Client: The target is the MSP domain of Arabidopsis thaliana vesicle-associated protein 1-1.

Target sequence: LLTVEPLDLQFPFELKKQISCSLYLTNKTDNNVAFKVKTTNPKKYCVRPNTGVVLPRSTCEVLVTMQAQKEAPSDMQCKDKFLLQGVIASPGVTAKEVTPEMFSKEAGHRVEETKLRVTYV

Starting binder: GLSPEEEEDFFMKAMIEIQEVKQQPPGEEEFREFLRRFVRRNARKVTTRRMKRRFRRMLRELFREFMRDYRKREFEKFLQ

Predicted structure:
């Protein structure tokens, strides 16, 4: 549904500084695609937008900002992961109409998932 | 069994589900029902003793955090 670039979010790590990384979501379909960005550590990151709709054949930019960190991990490795979920959205569905239920596999929806890594550089 | 990559994907997705519950914490009864369903849904994928230990640790930490936050909310309601 969506091509996600990059799959490896690289943050030039500096203490006490917010650091941003851009994520690009390309909809290769002729349908609207709704998306949701999730993470294993939501307090550490601000994702804008964290939900939305990508129009057919279009690209959406998502800004991932890592909040200022007071300490660095001793091995300089980040264990955090991001998960991008994508689903086909009906014509006319806006970002405001995107609901959590749309991303529920238990409700029978086909949810495409893409795992993203985090690397400190 | 699961490959190492599949094992990590399983725990990543489990952690994400846990973080979502923590962002919109339910009442105690709802939380206990969530845990029961969460275990039922995921237990069959936990096939090795290492995975079982890790999964049990995740559940214990989630339960402890929820109960701590729940007690704090109840105390704040008492003060109001």
């Amino acid at each position: 549904l969506l091509t996600v670039e990059p799959l490896d979010l690289q943050f030039p790590f500096e203490l006490k500084k917010q650091i941003s990384c851009s994520l690009y979501l390309t909809n290769k379909t002729d349908n609207n695609v709704a998306f949701k960005v999730k993470t294993t550590n939501p307090k550490k990151y601000c994702v804008r937008p964290n939900t939305g709709v990508v129009l057919p054949r279009s690209t959406c930019e998502v800004l991932v900002t890592m909040q200022a960190q007071k300490e660095a991990p001793s091995d300089m490795q980040c264990k955090d992961k991001f998960l991008l979920q994508g689903v086909i959205a009906s014509p006319g569905v806006t970002a405001k109409e995107v609901t959590p239920e749309m991303f529920s596999k238990e409700a029978g929806h086909r949810v495409e998932e893409t795992k993203l890594r985090v690397t400190y550089v | 069994g699961l490959s190492p990559e599949e094992e990590e994907d399983f725990f990543m997705k489990a952690m994400i589900e846990i973080q979502e519950v923590k962002q919109q914490p339910p009442g105690e009864e709802e939380f206990r029902e969530f845990l029961r369903r969460f275990v039922r849904r995921n237990a069959r994928k936990v096939t090795t003793r290492r995975m079982k230990r890790r999964f049990r640790r995740m559940l214990r930490e989630l339960f402890r955090e929820f109960m701590r936050d729940y007690r704090k909310r109840e105390f704040e309601k008492f003060l109001q």

Consultant: All structures and binding effects here are computed predictions, untested by experiment.

Client: After K13H and I16L, does the binder bind the target more or less avidly?

Consultant: Apparently neither; predicted binding looks unchanged, so the parent sequence stays. In binder helix 1, Lys13 forms a salt bridge with target Glu113 but lies near the like-charged Lys105. His13 hydrogen-bonds to Glu113 instead, perhaps giving up attraction and repulsion together. Leu16, like Ile16, rests against target Lys38, Thr39, Thr40 and Leu83.

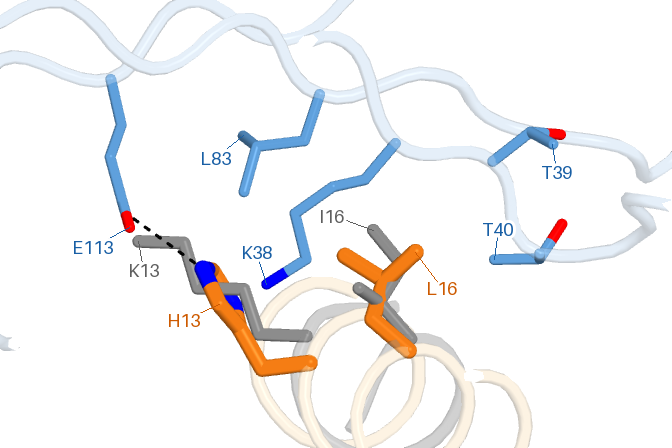
K13H and I16L, with old side chains gray, new ones orange, and target Lys38, Thr39, Thr40, Leu83 and Glu113 blue. In every panel, a dashed line is a polar contact in that particular model; only those that persist from model to model count as bonds in the text.

Client: Describe the change in predicted affinity resulting from M12Q.

Consultant: Predicted affinity falls sharply, and the substitution is dropped. Met12, in binder helix 1, lies against target Lys81 and Lys115, whose long carbon chains can pack with a hydrophobic partner. Polar glutamine probably suits that surface poorly, although this design has no reliable pose to confirm it.

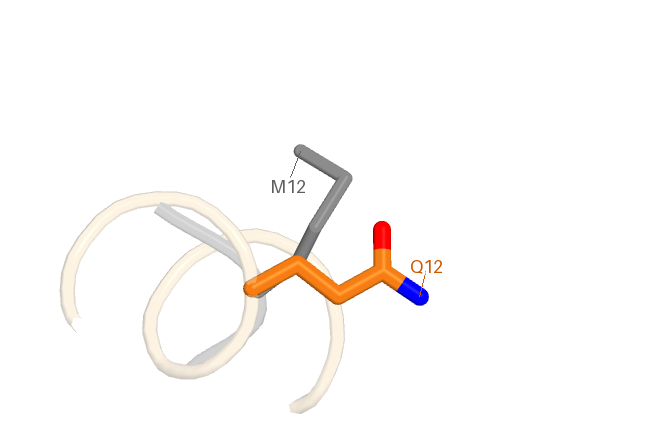
M12Q, with the old binder laid onto the new pose.

Client: Comment on whether E20D with R37N favours or disfavours binding.

Consultant: The pair disfavours predicted binding and is not kept. Binder Glu20, in helix 1, packs against and forms a salt bridge with target Lys38, while Arg37, in binder helix 2, has no lasting contact. The shorter aspartate may reach less well, but the new pose is uncertain and neither substitution is tested alone.

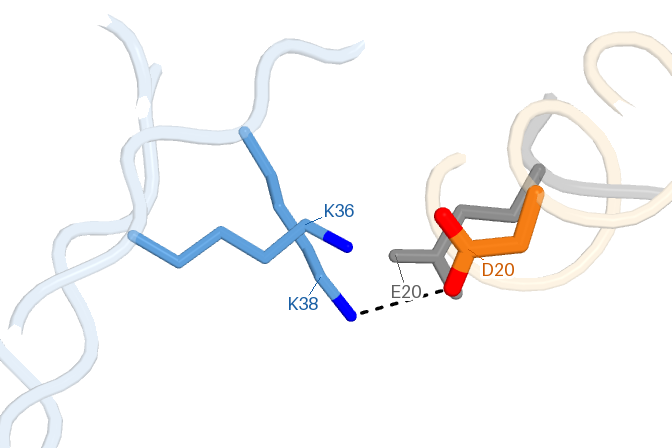
E20D beside target Lys36 and Lys38.

Client: Is binding impaired by R44H?

Consultant: Not at all; predicted binding is greatly enhanced, and this becomes the parent sequence. Neither arginine nor histidine at this helix 2 position steadily touches the target. Elsewhere, binder Gln19 trades packing against target Thr40 for a hydrogen bond to its backbone, and binder Asp69 gains a salt bridge with target Lys43. The benefit seems indirect, perhaps through how the helices settle.

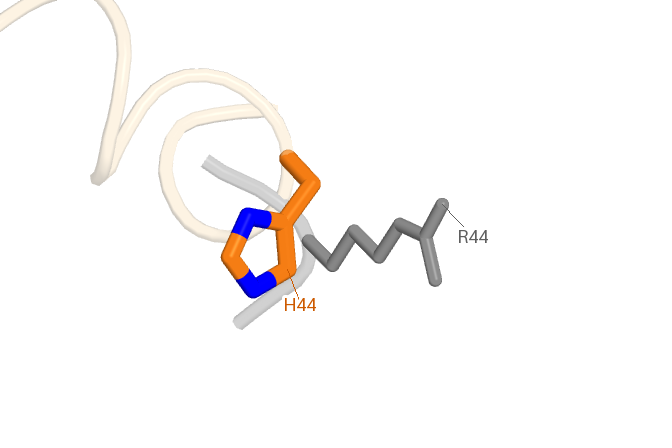
R44H in the binder.

Client: Statement: I16L alone would impair recognition of the target. True?

Consultant: Not true; modelled recognition stays steady, and the parent sequence stands. Leucine keeps isoleucine's contacts with target Lys38, Thr39, Thr40 and Leu83, suggesting that this patch accepts either branching pattern in a hydrophobic side chain of that size.

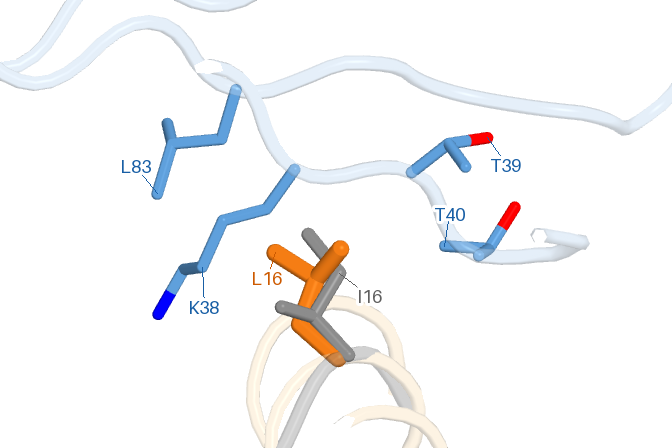
I16L with target Lys38, Thr39, Thr40 and Leu83.

Client: What's the verdict on L62R?

Consultant: Unfavourable, with weaker predicted binding, so Leu62 stays. Neither residue at this helix 3 position has a persistent target contact, though binder Glu20 loses its salt bridge to target Lys38. Replacing a hydrophobic side chain with a charged one may disturb the binder's own packing.

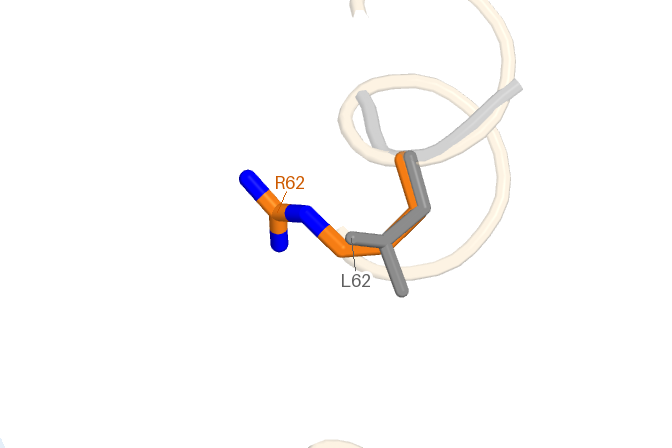
L62R in the binder.

Client: After D9L and I16Y, does the binder bind more or less avidly?

Consultant: Far less avidly, the prediction suggests, and both are discarded. In helix 1 of the parent sequence, Asp9 pairs with target Lys115, and Ile16 sits on the target patch around Thr39 and Leu83. Leucine cannot form a salt bridge, and tyrosine may be too bulky for that patch. No dependable pose emerges, and either substitution could be responsible.

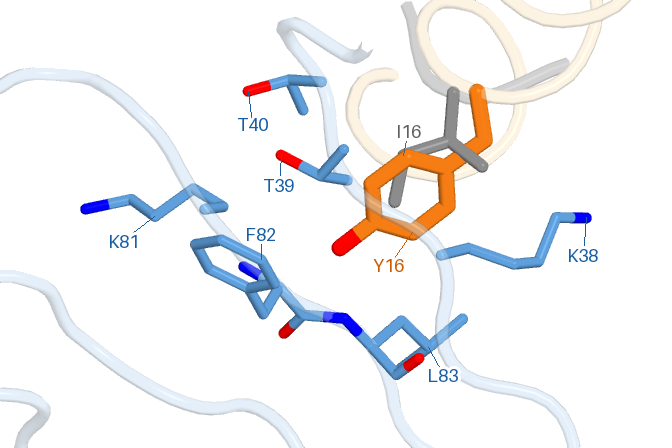
I16Y with target Lys38, Thr39, Thr40, Lys81, Phe82 and Leu83.

Client: Describe the change in predicted affinity resulting from M12Y.

Consultant: Predicted affinity falls steeply, so the parent sequence is unchanged. Tyrosine keeps methionine's contacts with target Lys81 and Lys115, adds Leu83, and hydrogen-bonds to the Phe82 backbone, while binder Glu20 loses its bridge to target Lys38. The added contacts don't explain the fall. Possibly, burying the hydroxyl costs more than its hydrogen bond repays.

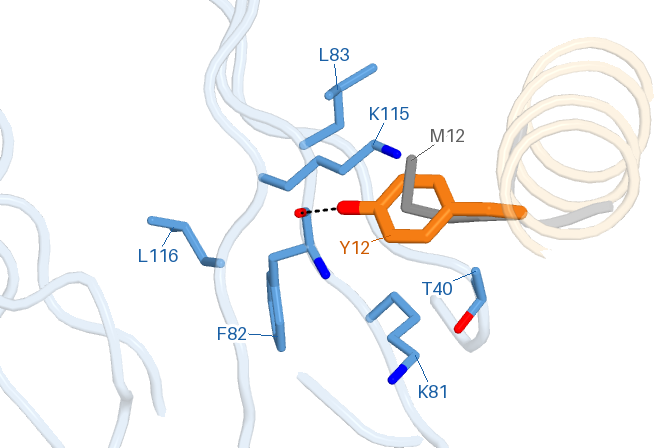
M12Y with target Thr40, Lys81, Phe82, Leu83, Lys115 and Leu116.

Client: Comment on whether D9E favours or disfavours binding.

Consultant: It does neither in the prediction, and Asp9 stays. Both acids form a salt bridge from helix 1 to target Lys115, whose flexible side chain can presumably accommodate the difference in length.

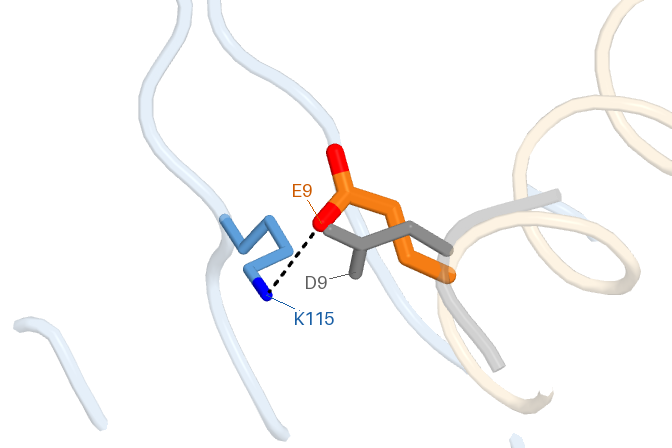
D9E beside target Lys115.

Client: Is binding impaired by K13Y with E74M?

Consultant: No, it's predicted to be enhanced, and both enter the parent sequence. Binder Tyr13 replaces lysine's salt bridge to target Glu113 with a hydrogen bond, packs against Glu113 and Leu83, and removes the positive charge near target Lys105. The bridge from binder Glu20 to target Lys38 is lost. Position 74, in binder helix 3, makes no steady contact before or after, so tyrosine is the likelier contributor, though no design separates the two.

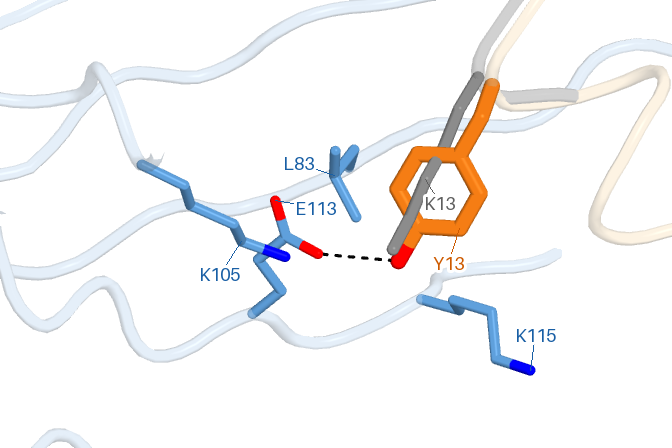
K13Y with target Leu83, Lys105, Glu113 and Lys115.

Client: Statement: K22I would impair recognition of the target. True?

Consultant: Not true; recognition is expected to hold steady, and the substitution is not carried forward. Neither side chain at this helix 1 position consistently meets the target. Binder Glu20 regains its bridge to target Lys38, while binder Gln19 loses its hydrogen bond to target Thr40 and binder Glu65 comes away from target Lys43. These shifts may offset one another.

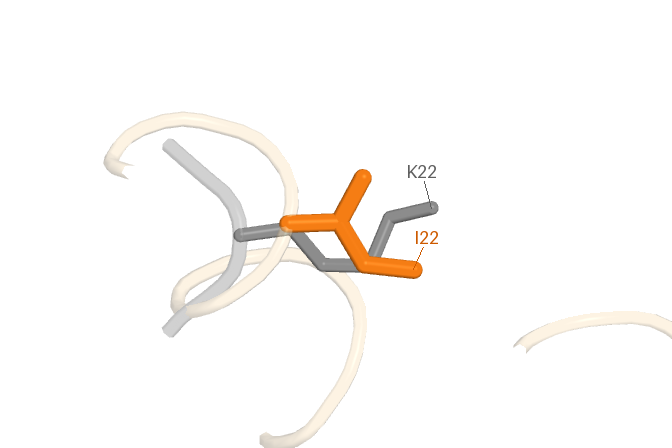
K22I in the binder.

Client: What's the verdict on D69W?

Consultant: Unfavourable, with much weaker computed binding, so Asp69 stays. This helix 3 aspartate forms a salt bridge with Lys43 in a target loop, whereas tryptophan finds no stable contact. Binder Glu65 also leaves Lys43, and binder Ile16 leaves target Thr39. Salt bridges appear elsewhere but apparently cannot compensate, suggesting that Asp69 helps anchor helix 3.

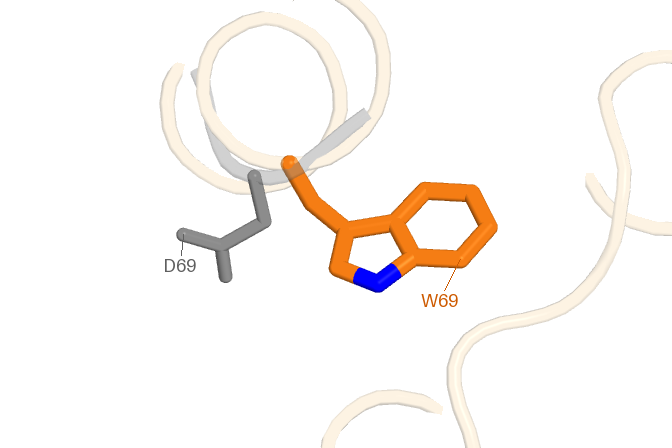
D69W, with the old binder laid onto the new pose.

Client: After A14R, does the binder bind more or less avidly?

Consultant: Less avidly, by the prediction, so Ala14 remains. Neither residue at this helix 1 position steadily contacts the target, and binder Glu20 even regains its bridge to target Lys38. The contacts leave this result unexplained.

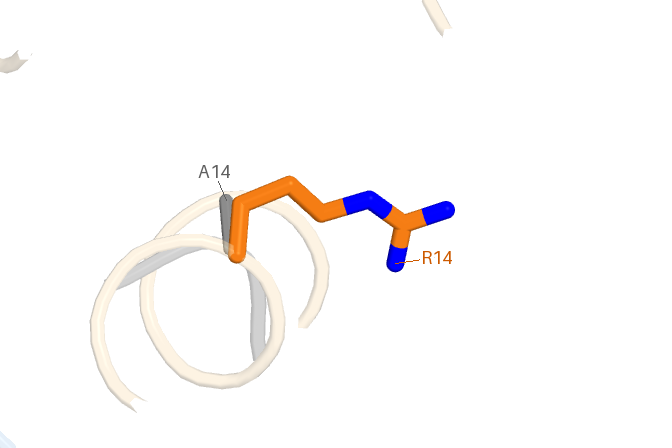
A14R in the binder.

Client: Describe the change in predicted affinity resulting from M12F.

Consultant: Predicted affinity rises slightly, and Phe12 joins the parent sequence. It keeps methionine's contacts with target Lys81 and Lys115 and adds Thr40, Phe82 and Leu83, while binder Tyr13 now also reaches Lys115. Since glutamine and tyrosine both fare badly here, albeit in earlier parent sequences, the site seems to accept a ring but not a polar tip.

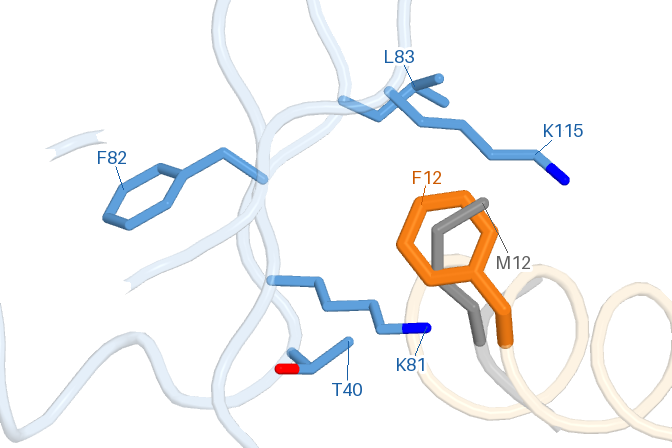
M12F with target Thr40, Lys81, Phe82, Leu83 and Lys115.

Client: Comment on whether Q23I favours or disfavours binding.

Consultant: It strongly disfavours modelled binding and is dropped. Gln23, in binder helix 1, rests against target Pro42, a contact isoleucine fails to keep. Binder Tyr13 also loses its packing with target Leu83 and Glu113, as does binder Glu65 with target Lys43. The shorter, branched side chain may alter how the whole binder sits.

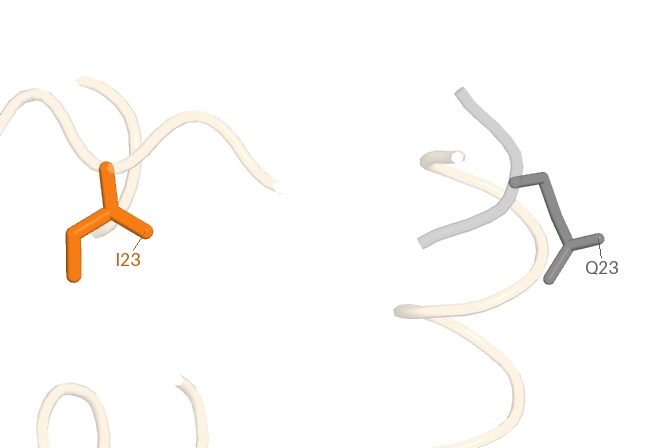
Q23I, with the old binder laid onto the new pose.

Client: Which design is best overall?

Consultant: The one carrying M12F, K13Y, R44H and E74M. It is predicted to bind far better than the start, and its interface is modelled with confidence.

Final sequence: GLSPEEEEDFFFYAMIEIQEVKQQPPGEEEFREFLRRFVRRNAHKVTTRRMKRRFRRMLRELFREFMRDYRKRMFEKFLQ

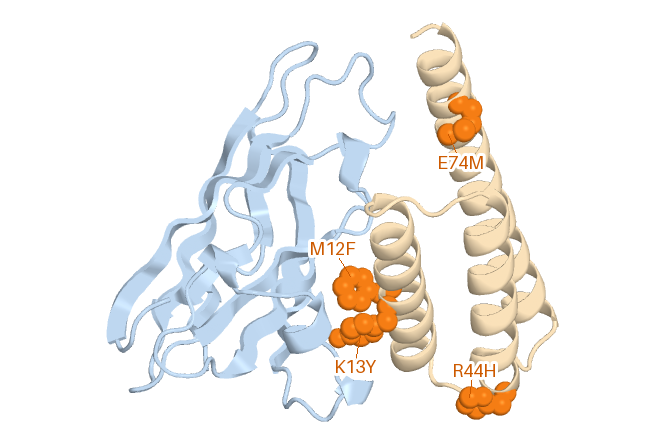
The final complex, with the target pale blue, the binder pale orange, and side chains that differ from the start as orange spheres.

Client: What does this target want from a binder?

Consultant: The predictions favour a hydrophobic centre on binder helix 1. Position 12 suits phenylalanine, or methionine slightly less, against target Lys81 and Lys115. Position 16 takes isoleucine or leucine, and Met15 rests on target Thr40. Tyrosine at binder position 13 probably helps by combining packing with a hydrogen bond to target Glu113. Binder Gln19 and Gln23 meet the target loop at Thr40 and Pro42.

Around that centre, the predictions favour acids facing target lysines: aspartate or glutamate at binder position 9 for Lys115, Glu20 for Lys36 and Lys38, and Asp69 for Lys43, which binder Glu65 also touches. The salt bridge to Lys38 itself comes and goes without tracking the outcome.

They disfavour a polar tip at binder position 12, isoleucine at 23 and tryptophan at 69. D9L, I16Y and E20D are suspect, though each appears only in a pair. Away from direct contact, they favour histidine over arginine at 44 and disfavour arginine at 14 and 62, so residues that make no steady contact with the target deserve attention too.